# Side-chain swaps in a minibinder against 2-iminobutanoate/2-iminopropanoate deaminase

The binder covers one face of a helix in a bacterial 2-iminobutanoate/2-iminopropanoate deaminase, along with nearby loops and parts of neighboring helices. Alanine, glycine and serine line much of this face, with larger nonpolar and charged residues around it. The starting design, a helical minibinder of 91 residues, meets this surface mainly through its second and third helices and the loop between them.

Target sequence: MPRSVVSDPAAPEPVGPYSHAASGSGALLHLSGQTPIDPATQRLVEGDVEVQTRQVFANLGSVLAAAGRGFDDVVKVNVYLTDMADFAAMNAVYATMFTAPYPARTTVAVAGLPLGARVEIELIAGEHG

Starting binder sequence: SMTDEEVREGLARLGDRMGSEPRQRAHVRRAAERVPNTPSALINMLMVIDLFVEDPRKRRIVQGEIARLRAIRDDAEFRRALAAFLREQNA

This is the structural model for those sequences.
Amino acid sequence: MPRSVVSDPAAPEPVGPYSHAASGSGALLHLSGQTPIDPATQRLVEGDVEVQTRQVFANLGSVLAAAGRGFDDVVKVNVYLTDMADFAAMNAVYATMFTAPYPARTTVAVAGLPLGARVEIELIAGEHG
Amino acid sequence: SMTDEEVREGLARLGDRMGSEPRQRAHVRRAAERVPNTPSALINMLMVIDLFVEDPRKRRIVQGEIARLRAIRDDAEFRRALAAFLREQNA
């Protein structure tokens, strides 16, 4: 089910794969944030932020699938980094996960993440219609 | 047509063929075991597989199927297309 989005030409243009606002239909599914933990070992995956971001999306994808949803149902993404220098590497993976019209997104750097993770991502999804 | 469990096993086997490392293949297999047979969840599982594909030729195969399935609105047509793909790739 496609997202509905708002685009406001009076607002700053998006500089990435996100929309000014996005909505879906039905009840919202709030996903807990995921860190790049390998579910088989219960430890953070080894690797750079690109590797960590791929694992985070794989974890989120598994939860979405178990709920009968997909990345196409996502309306909001919150990205948490420990260092904004990692933004480009994170965003390169992120851009492969969504197609226009994009979810809304917030990306911030935080003082720290669990287990020393460099990235954590949480999603809100609508219902598949 | 495939049963729900045949689709789940087909996705797990696809992940085994497409994934680059044993831990990534194991991740896909565990996720596939529980996937509901809804179009959103099934496309989503292919996207999870795609996250772990390093070979560009294999990636194009998986991405092509994702794009094809996104264009199918009819449930019966969707299920036939996915089943045919899984049979072809896992043959």

All structures here are computed models, and every binding outcome is a prediction drawn from them rather than a measurement. Each variant is built on the running best and compared with it. Swaps always refer to binder residues.

## H27→Y

H27→Y, in the binder's second helix, is predicted to destabilize the complex severely. The histidine rests against target P39, A58 and N59 and hydrogen-bonds to Q55, S62 and the A58 backbone. The tyrosine variant has no reliable modeled pose, so its contacts are unknown; the longer, hydroxyl-tipped ring may fit poorly here. The starting design remains the running best.

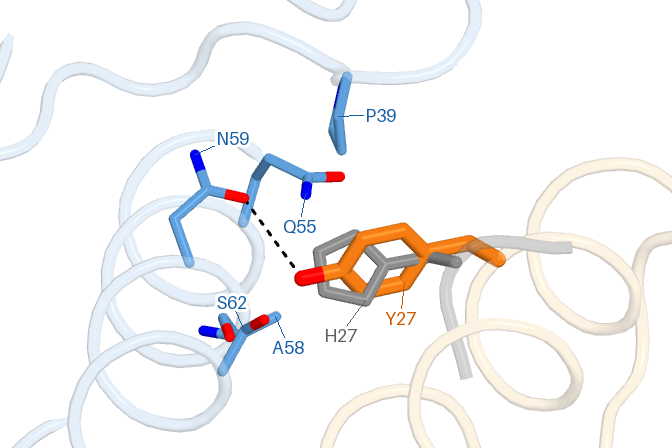
H27→Y beside target P39, Q55, A58, N59 and S62, with the old side chain in gray, the new one in orange and target residues in blue. Each close-up shows one of several predicted models, with close polar atoms joined by dashes; a bond that most other predictions lack is treated as absent in the text.

## N44→T

With N44→T, in the third helix, predicted binding is much stronger. Asparagine hydrogen-bonds to the backbone of target G61 and F71 and lies against G70 and F71. Threonine instead packs against G61, A65 and F71 and bonds to the R69 backbone. Its compact, branched side chain probably suits this shallow site by offering both a methyl group and a hydroxyl. The variant becomes the running best.

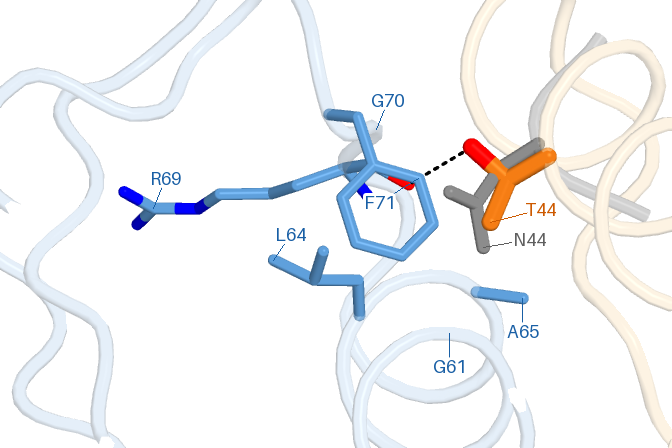
N44→T with target G61, A65, R69, G70 and F71.

## R30→I/L51→Y

R30→I/L51→Y is expected to hurt badly. Binder R30, in the second helix, touches target A40, while L51, in the third, nestles among R54, F57, A58 and M97. The variant cannot be placed on the target with confidence. Tyrosine may crowd the leucine's site, but the effects of the two swaps cannot be separated. Both are dropped.

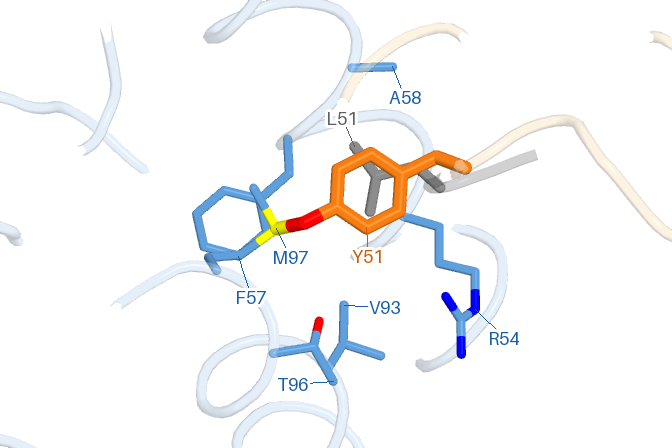
L51→Y with target R54, F57, A58 and M97.

## L51→F

L51→F is predicted to diminish binding sharply and is discarded. Again no dependable pose emerges. Phenylalanine is nonpolar like leucine, which points to size or shape as the problem: the recess formed by target R54, F57, A58 and M97 seems unable to take a rigid ring. The same could apply to tyrosine.

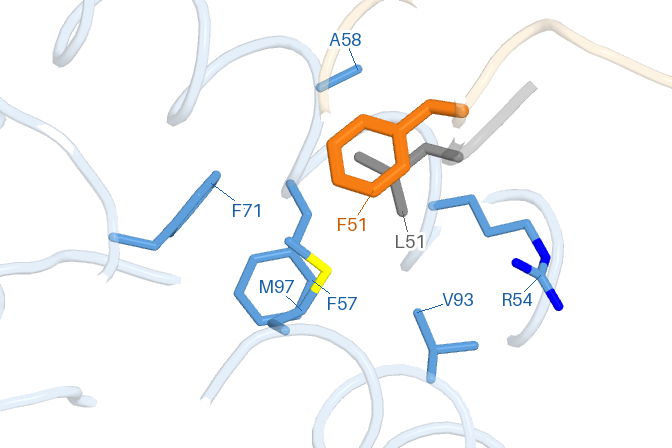
L51→F with target R54, F57, A58, F71 and M97.

## L51→M

Predicted binding is weaker with L51→M, so leucine stays. Methionine reaches the same target residues, R54, F57, A58 and M97, but its flexible, unbranched chain may fill the recess less snugly. Binder R59 also comes close to target R54, a potentially repulsive pairing of positive charges.

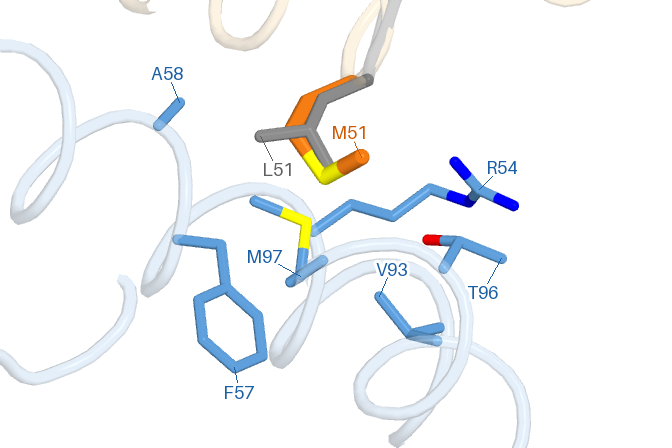
L51→M with target R54, F57, A58 and M97.

## R34→T/S40→G

R34→T/S40→G is predicted to destabilize the complex and is not kept. Position 34, in the second helix, has no persistent target contact with either residue. S40, early in the third helix, sits against target R69 and H128, whereas glycine only grazes these and G70. Binder V35 also loses contact with target A65. Removing the serine side chain is a plausible cause, though R34→T may contribute.

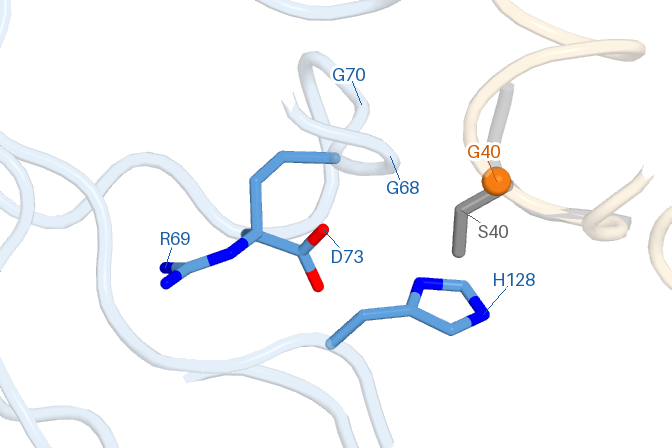
S40→G with target R69, G70, D73 and H128.

## F52→P

F52→P is expected to hurt greatly and is rejected. The phenylalanine, in the third helix, touches target A58, and proline loses that contact. Binder H27 also loses its hydrogen bond to Q55 and its packing against A58 and N59. Proline lacks the amide hydrogen that a helix needs, so it probably distorts the binder. New contacts from binder P36 and T44 do not appear to compensate.

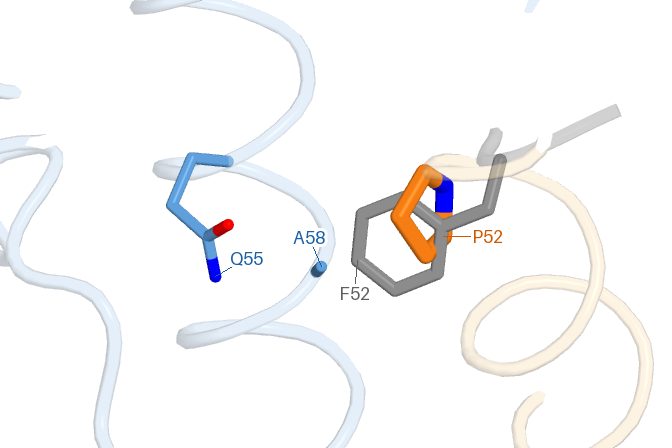
F52→P with target Q55 and A58.

## A41→L/R70→L

For A41→L/R70→L, predicted binding is far weaker. A41, in the third helix, lies close against target A65 and G68, and R70, in the fourth, forms a salt bridge with target D72. The variant yields no trustworthy pose. Crowding at position 41, loss of the charge pair, or both could be responsible. Neither swap is carried forward.

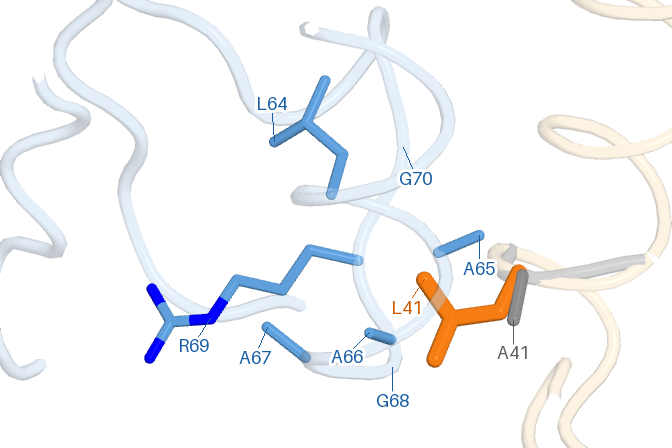
A41→L laid onto the earlier design's pose, with target L64, A65, G68 and R69.

## A71→G

A71→G leaves predicted binding essentially unchanged. Neither residue at this fourth-helix position keeps contact with the target, which fits the neutral result. Binder S40 loses its packing against target H128 at no evident cost. The running best retains alanine.

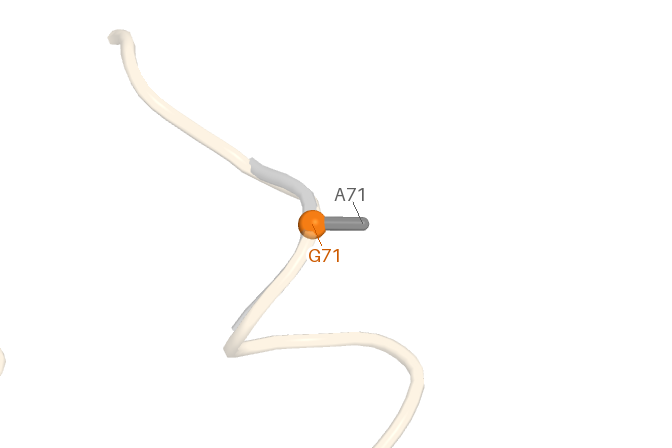
A71→G, with no target residue near enough to be drawn.

## H27→F

H27→F is predicted to boost binding. Phenylalanine gives up the histidine's hydrogen bonds but keeps its packing against target P39, A58 and N59, and now lies against S62 too. The backbone of binder L51 gains a hydrogen bond to target R54. A well-fitted nonpolar ring seems to matter more here than polar bonds do. The running best now carries F27 and T44.

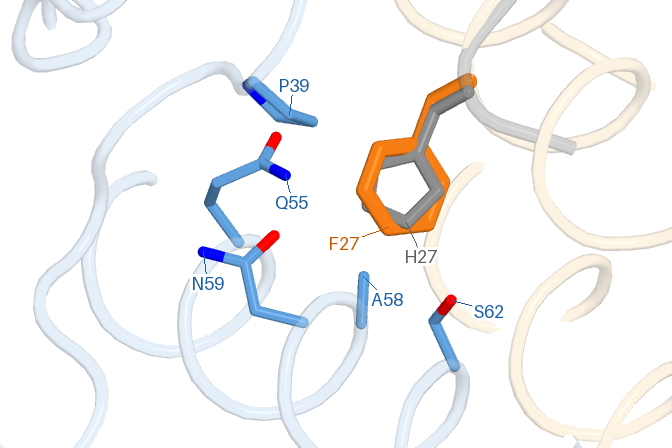
H27→F with target P39, Q55, A58, N59 and S62.

## R23→N/M47→N

R23→N/M47→N is expected to hurt and is set aside. R23, in the second helix, reaches target V45 and hydrogen-bonds to Q55, while the shorter asparagine merely brushes D38. M47, in the third helix, covers target F71 and M97, and its replacement keeps only F71. Binder R70 gains a hydrogen bond to target T99. Both swaps shrink the interface, so either could account for the decline.

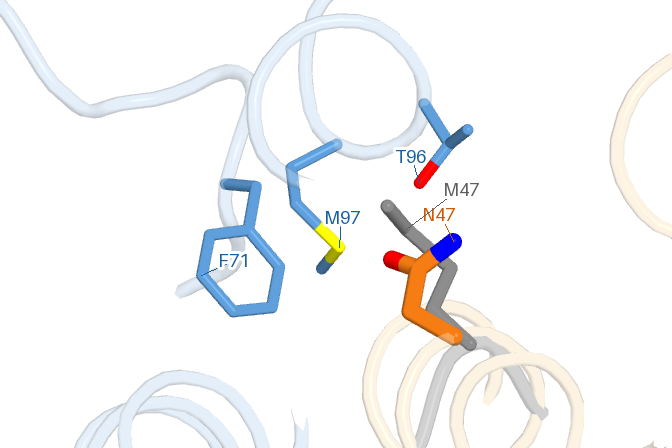
M47→N with target F71, T96 and M97.

## G64→E

G64→E makes no appreciable difference to predicted binding. The position is in the binder's fourth helix, and neither glycine nor glutamate engages the target, so the added charge has no apparent partner there. The running best is unchanged.

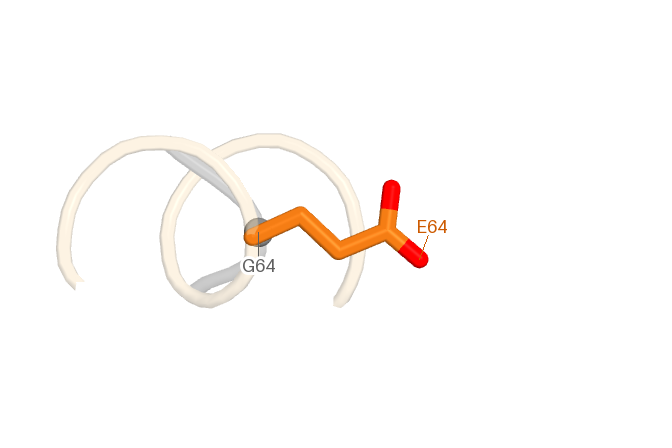
G64→E, with no target residue within drawing range.

## V48→A

V48→A is predicted to destabilize the complex markedly. Valine projects from the third helix onto target A58 and G61, and alanine makes no lasting contact. Because these target residues are so small, the binder probably has to supply the bulk that closes the gap. Binder P36 picks up a contact with target A65, but valine is retained.

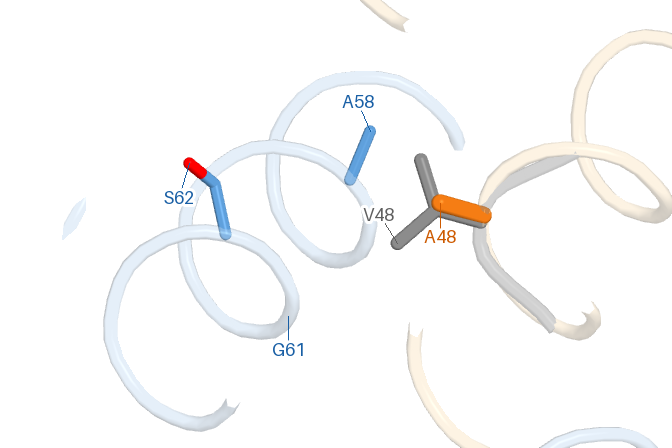
V48→A with target A58, G61 and S62.

## F27→Y

F27→Y is predicted to diminish binding, so phenylalanine stays. Tyrosine still packs against target P39 and A58, and it hydrogen-bonds to N59 and the backbone of A58 and N59. However, it no longer packs against N59 or S62, and the bond from binder L51 to target R54 disappears. Binder R23 gains a salt bridge with target D38. Accommodating the hydroxyl may displace the ring, consistent with the earlier tyrosine result.

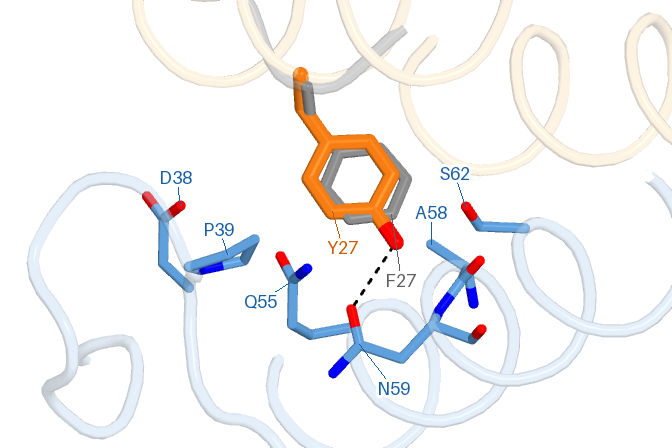
F27→Y with target D38, P39, A58, N59 and S62.

## T38→Q/V48→H

Predicted binding is much weaker with T38→Q/V48→H, and the pair is dropped. T38, in the loop before the third helix, only skims target G68, while V48 fits against A58 and G61. No credible pose is found for the variant. A bulky, polar histidine probably suits the valine's site poorly, although a role for T38→Q cannot be excluded.

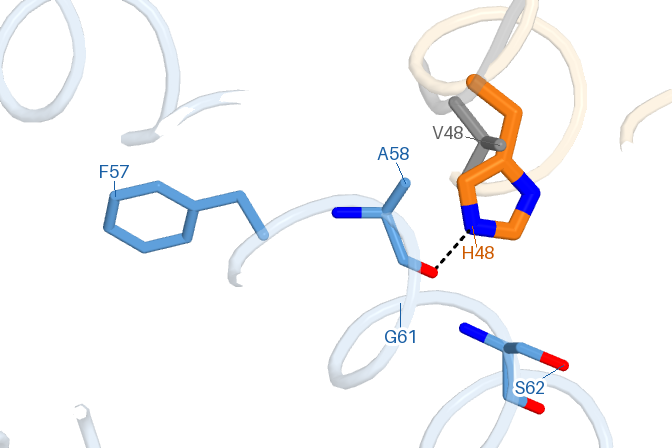
V48→H with target F57, A58, G61 and S62.

## M45→L

M45→L is expected neither to help nor to hurt. Methionine, in the third helix, touches target A65, and leucine does not hold that contact. Meanwhile binder P36 meets A65 and binder T44 meets target G70, which may offset the loss. The running best keeps methionine.

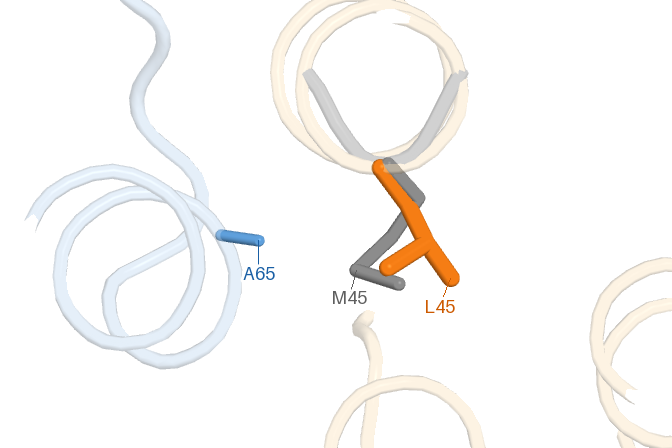
M45→L with target A65.

## A31→M/M47→G

With A31→M/M47→G, predicted binding stays about level, and the pair is not adopted. In the second helix, methionine turns the alanine's faint contact with target S62 into real packing, while glycine at 47 gives up F71 and M97. Binder F27 loses S62, binder P36 and A41 lose G68, and P36 gains A65. The swaps may cancel out, or both may matter little.

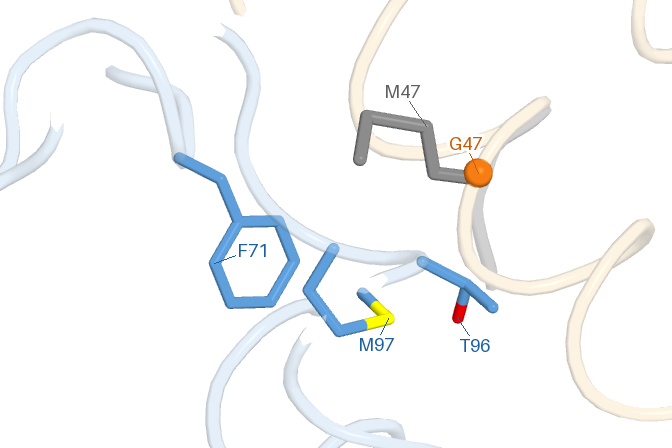
M47→G with target F71, T96 and M97.

## Q24→H/P36→E

Q24→H/P36→E is predicted to stabilize the complex and becomes the running best. Position 24, in the second helix, has no sustained target contact before or after. In the loop, P36 rests on target A66 and G68; glutamate keeps G68 and forms a backbone-to-backbone hydrogen bond with A65. Unlike proline, it has an amide hydrogen to donate, which may explain the gain, although neither swap is tested alone.

Nearby, binder S40 gains a hydrogen bond to target D73. Binder T44 trades packing on A65 for G70 and moves its backbone hydrogen bond from R69 to F71, while the bond from binder L51 to target R54 is lost.

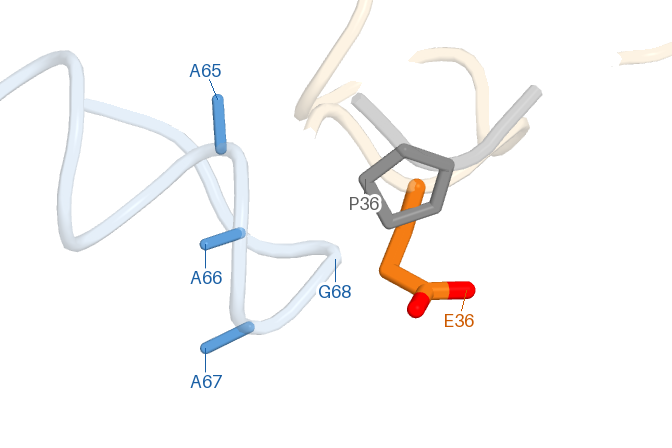
P36→E with target A65, A66, A67 and G68.

## The final design

The overall best carries Q24→H/H27→F/P36→E/N44→T. Its predicted binding is much stronger than that of the starting design, and its interface is modeled with confidence.

Final binder sequence: SMTDEEVREGLARLGDRMGSEPRHRAFVRRAAERVENTPSALITMLMVIDLFVEDPRKRRIVQGEIARLRAIRDDAEFRRALAAFLREQNA

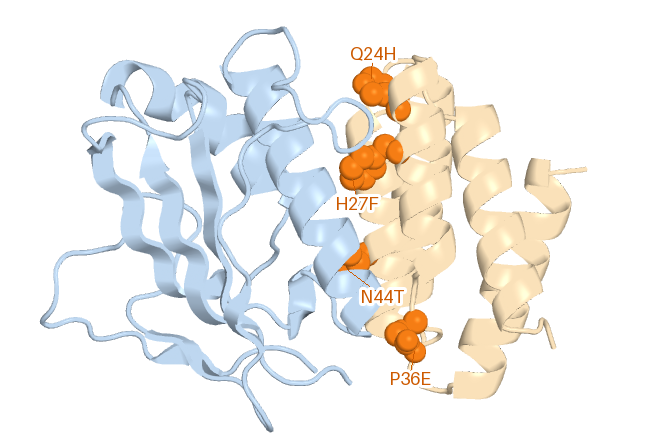
The whole final complex, with the target in pale blue, the binder in pale orange and side chains that differ from the start as orange spheres.

## What this target wants from a binder

The predictions favor closely fitted, largely nonpolar side chains along the target helix bearing A58, G61, S62 and A65. Binder positions 27, 44, 48 and 51 have the clearest support. Position 27 does best with phenylalanine against target P39 and the helix, and position 44 with a compact threonine near G61 and F71. Position 48 favors valine over A58 and G61, and position 51 favors leucine between R54, F57, A58 and M97.

Evidence at the edges comes from paired swaps and is less certain. It supports keeping the binder's long R23 near target Q55, S40 near D73, a small A41 against A65 and G68, and R70 opposite D72. A backbone free to hydrogen-bond at position 36 may also help. Positions 64 and 71 tolerate the swaps tried, as does 45.

The predictions argue against tyrosine at 27, aromatic rings or methionine at 51, shrinking the side chain at 48, and replacing F52 with proline. Extra hydrogen bonds alone do not ensure stronger predicted binding on this surface, where shape appears to count for more.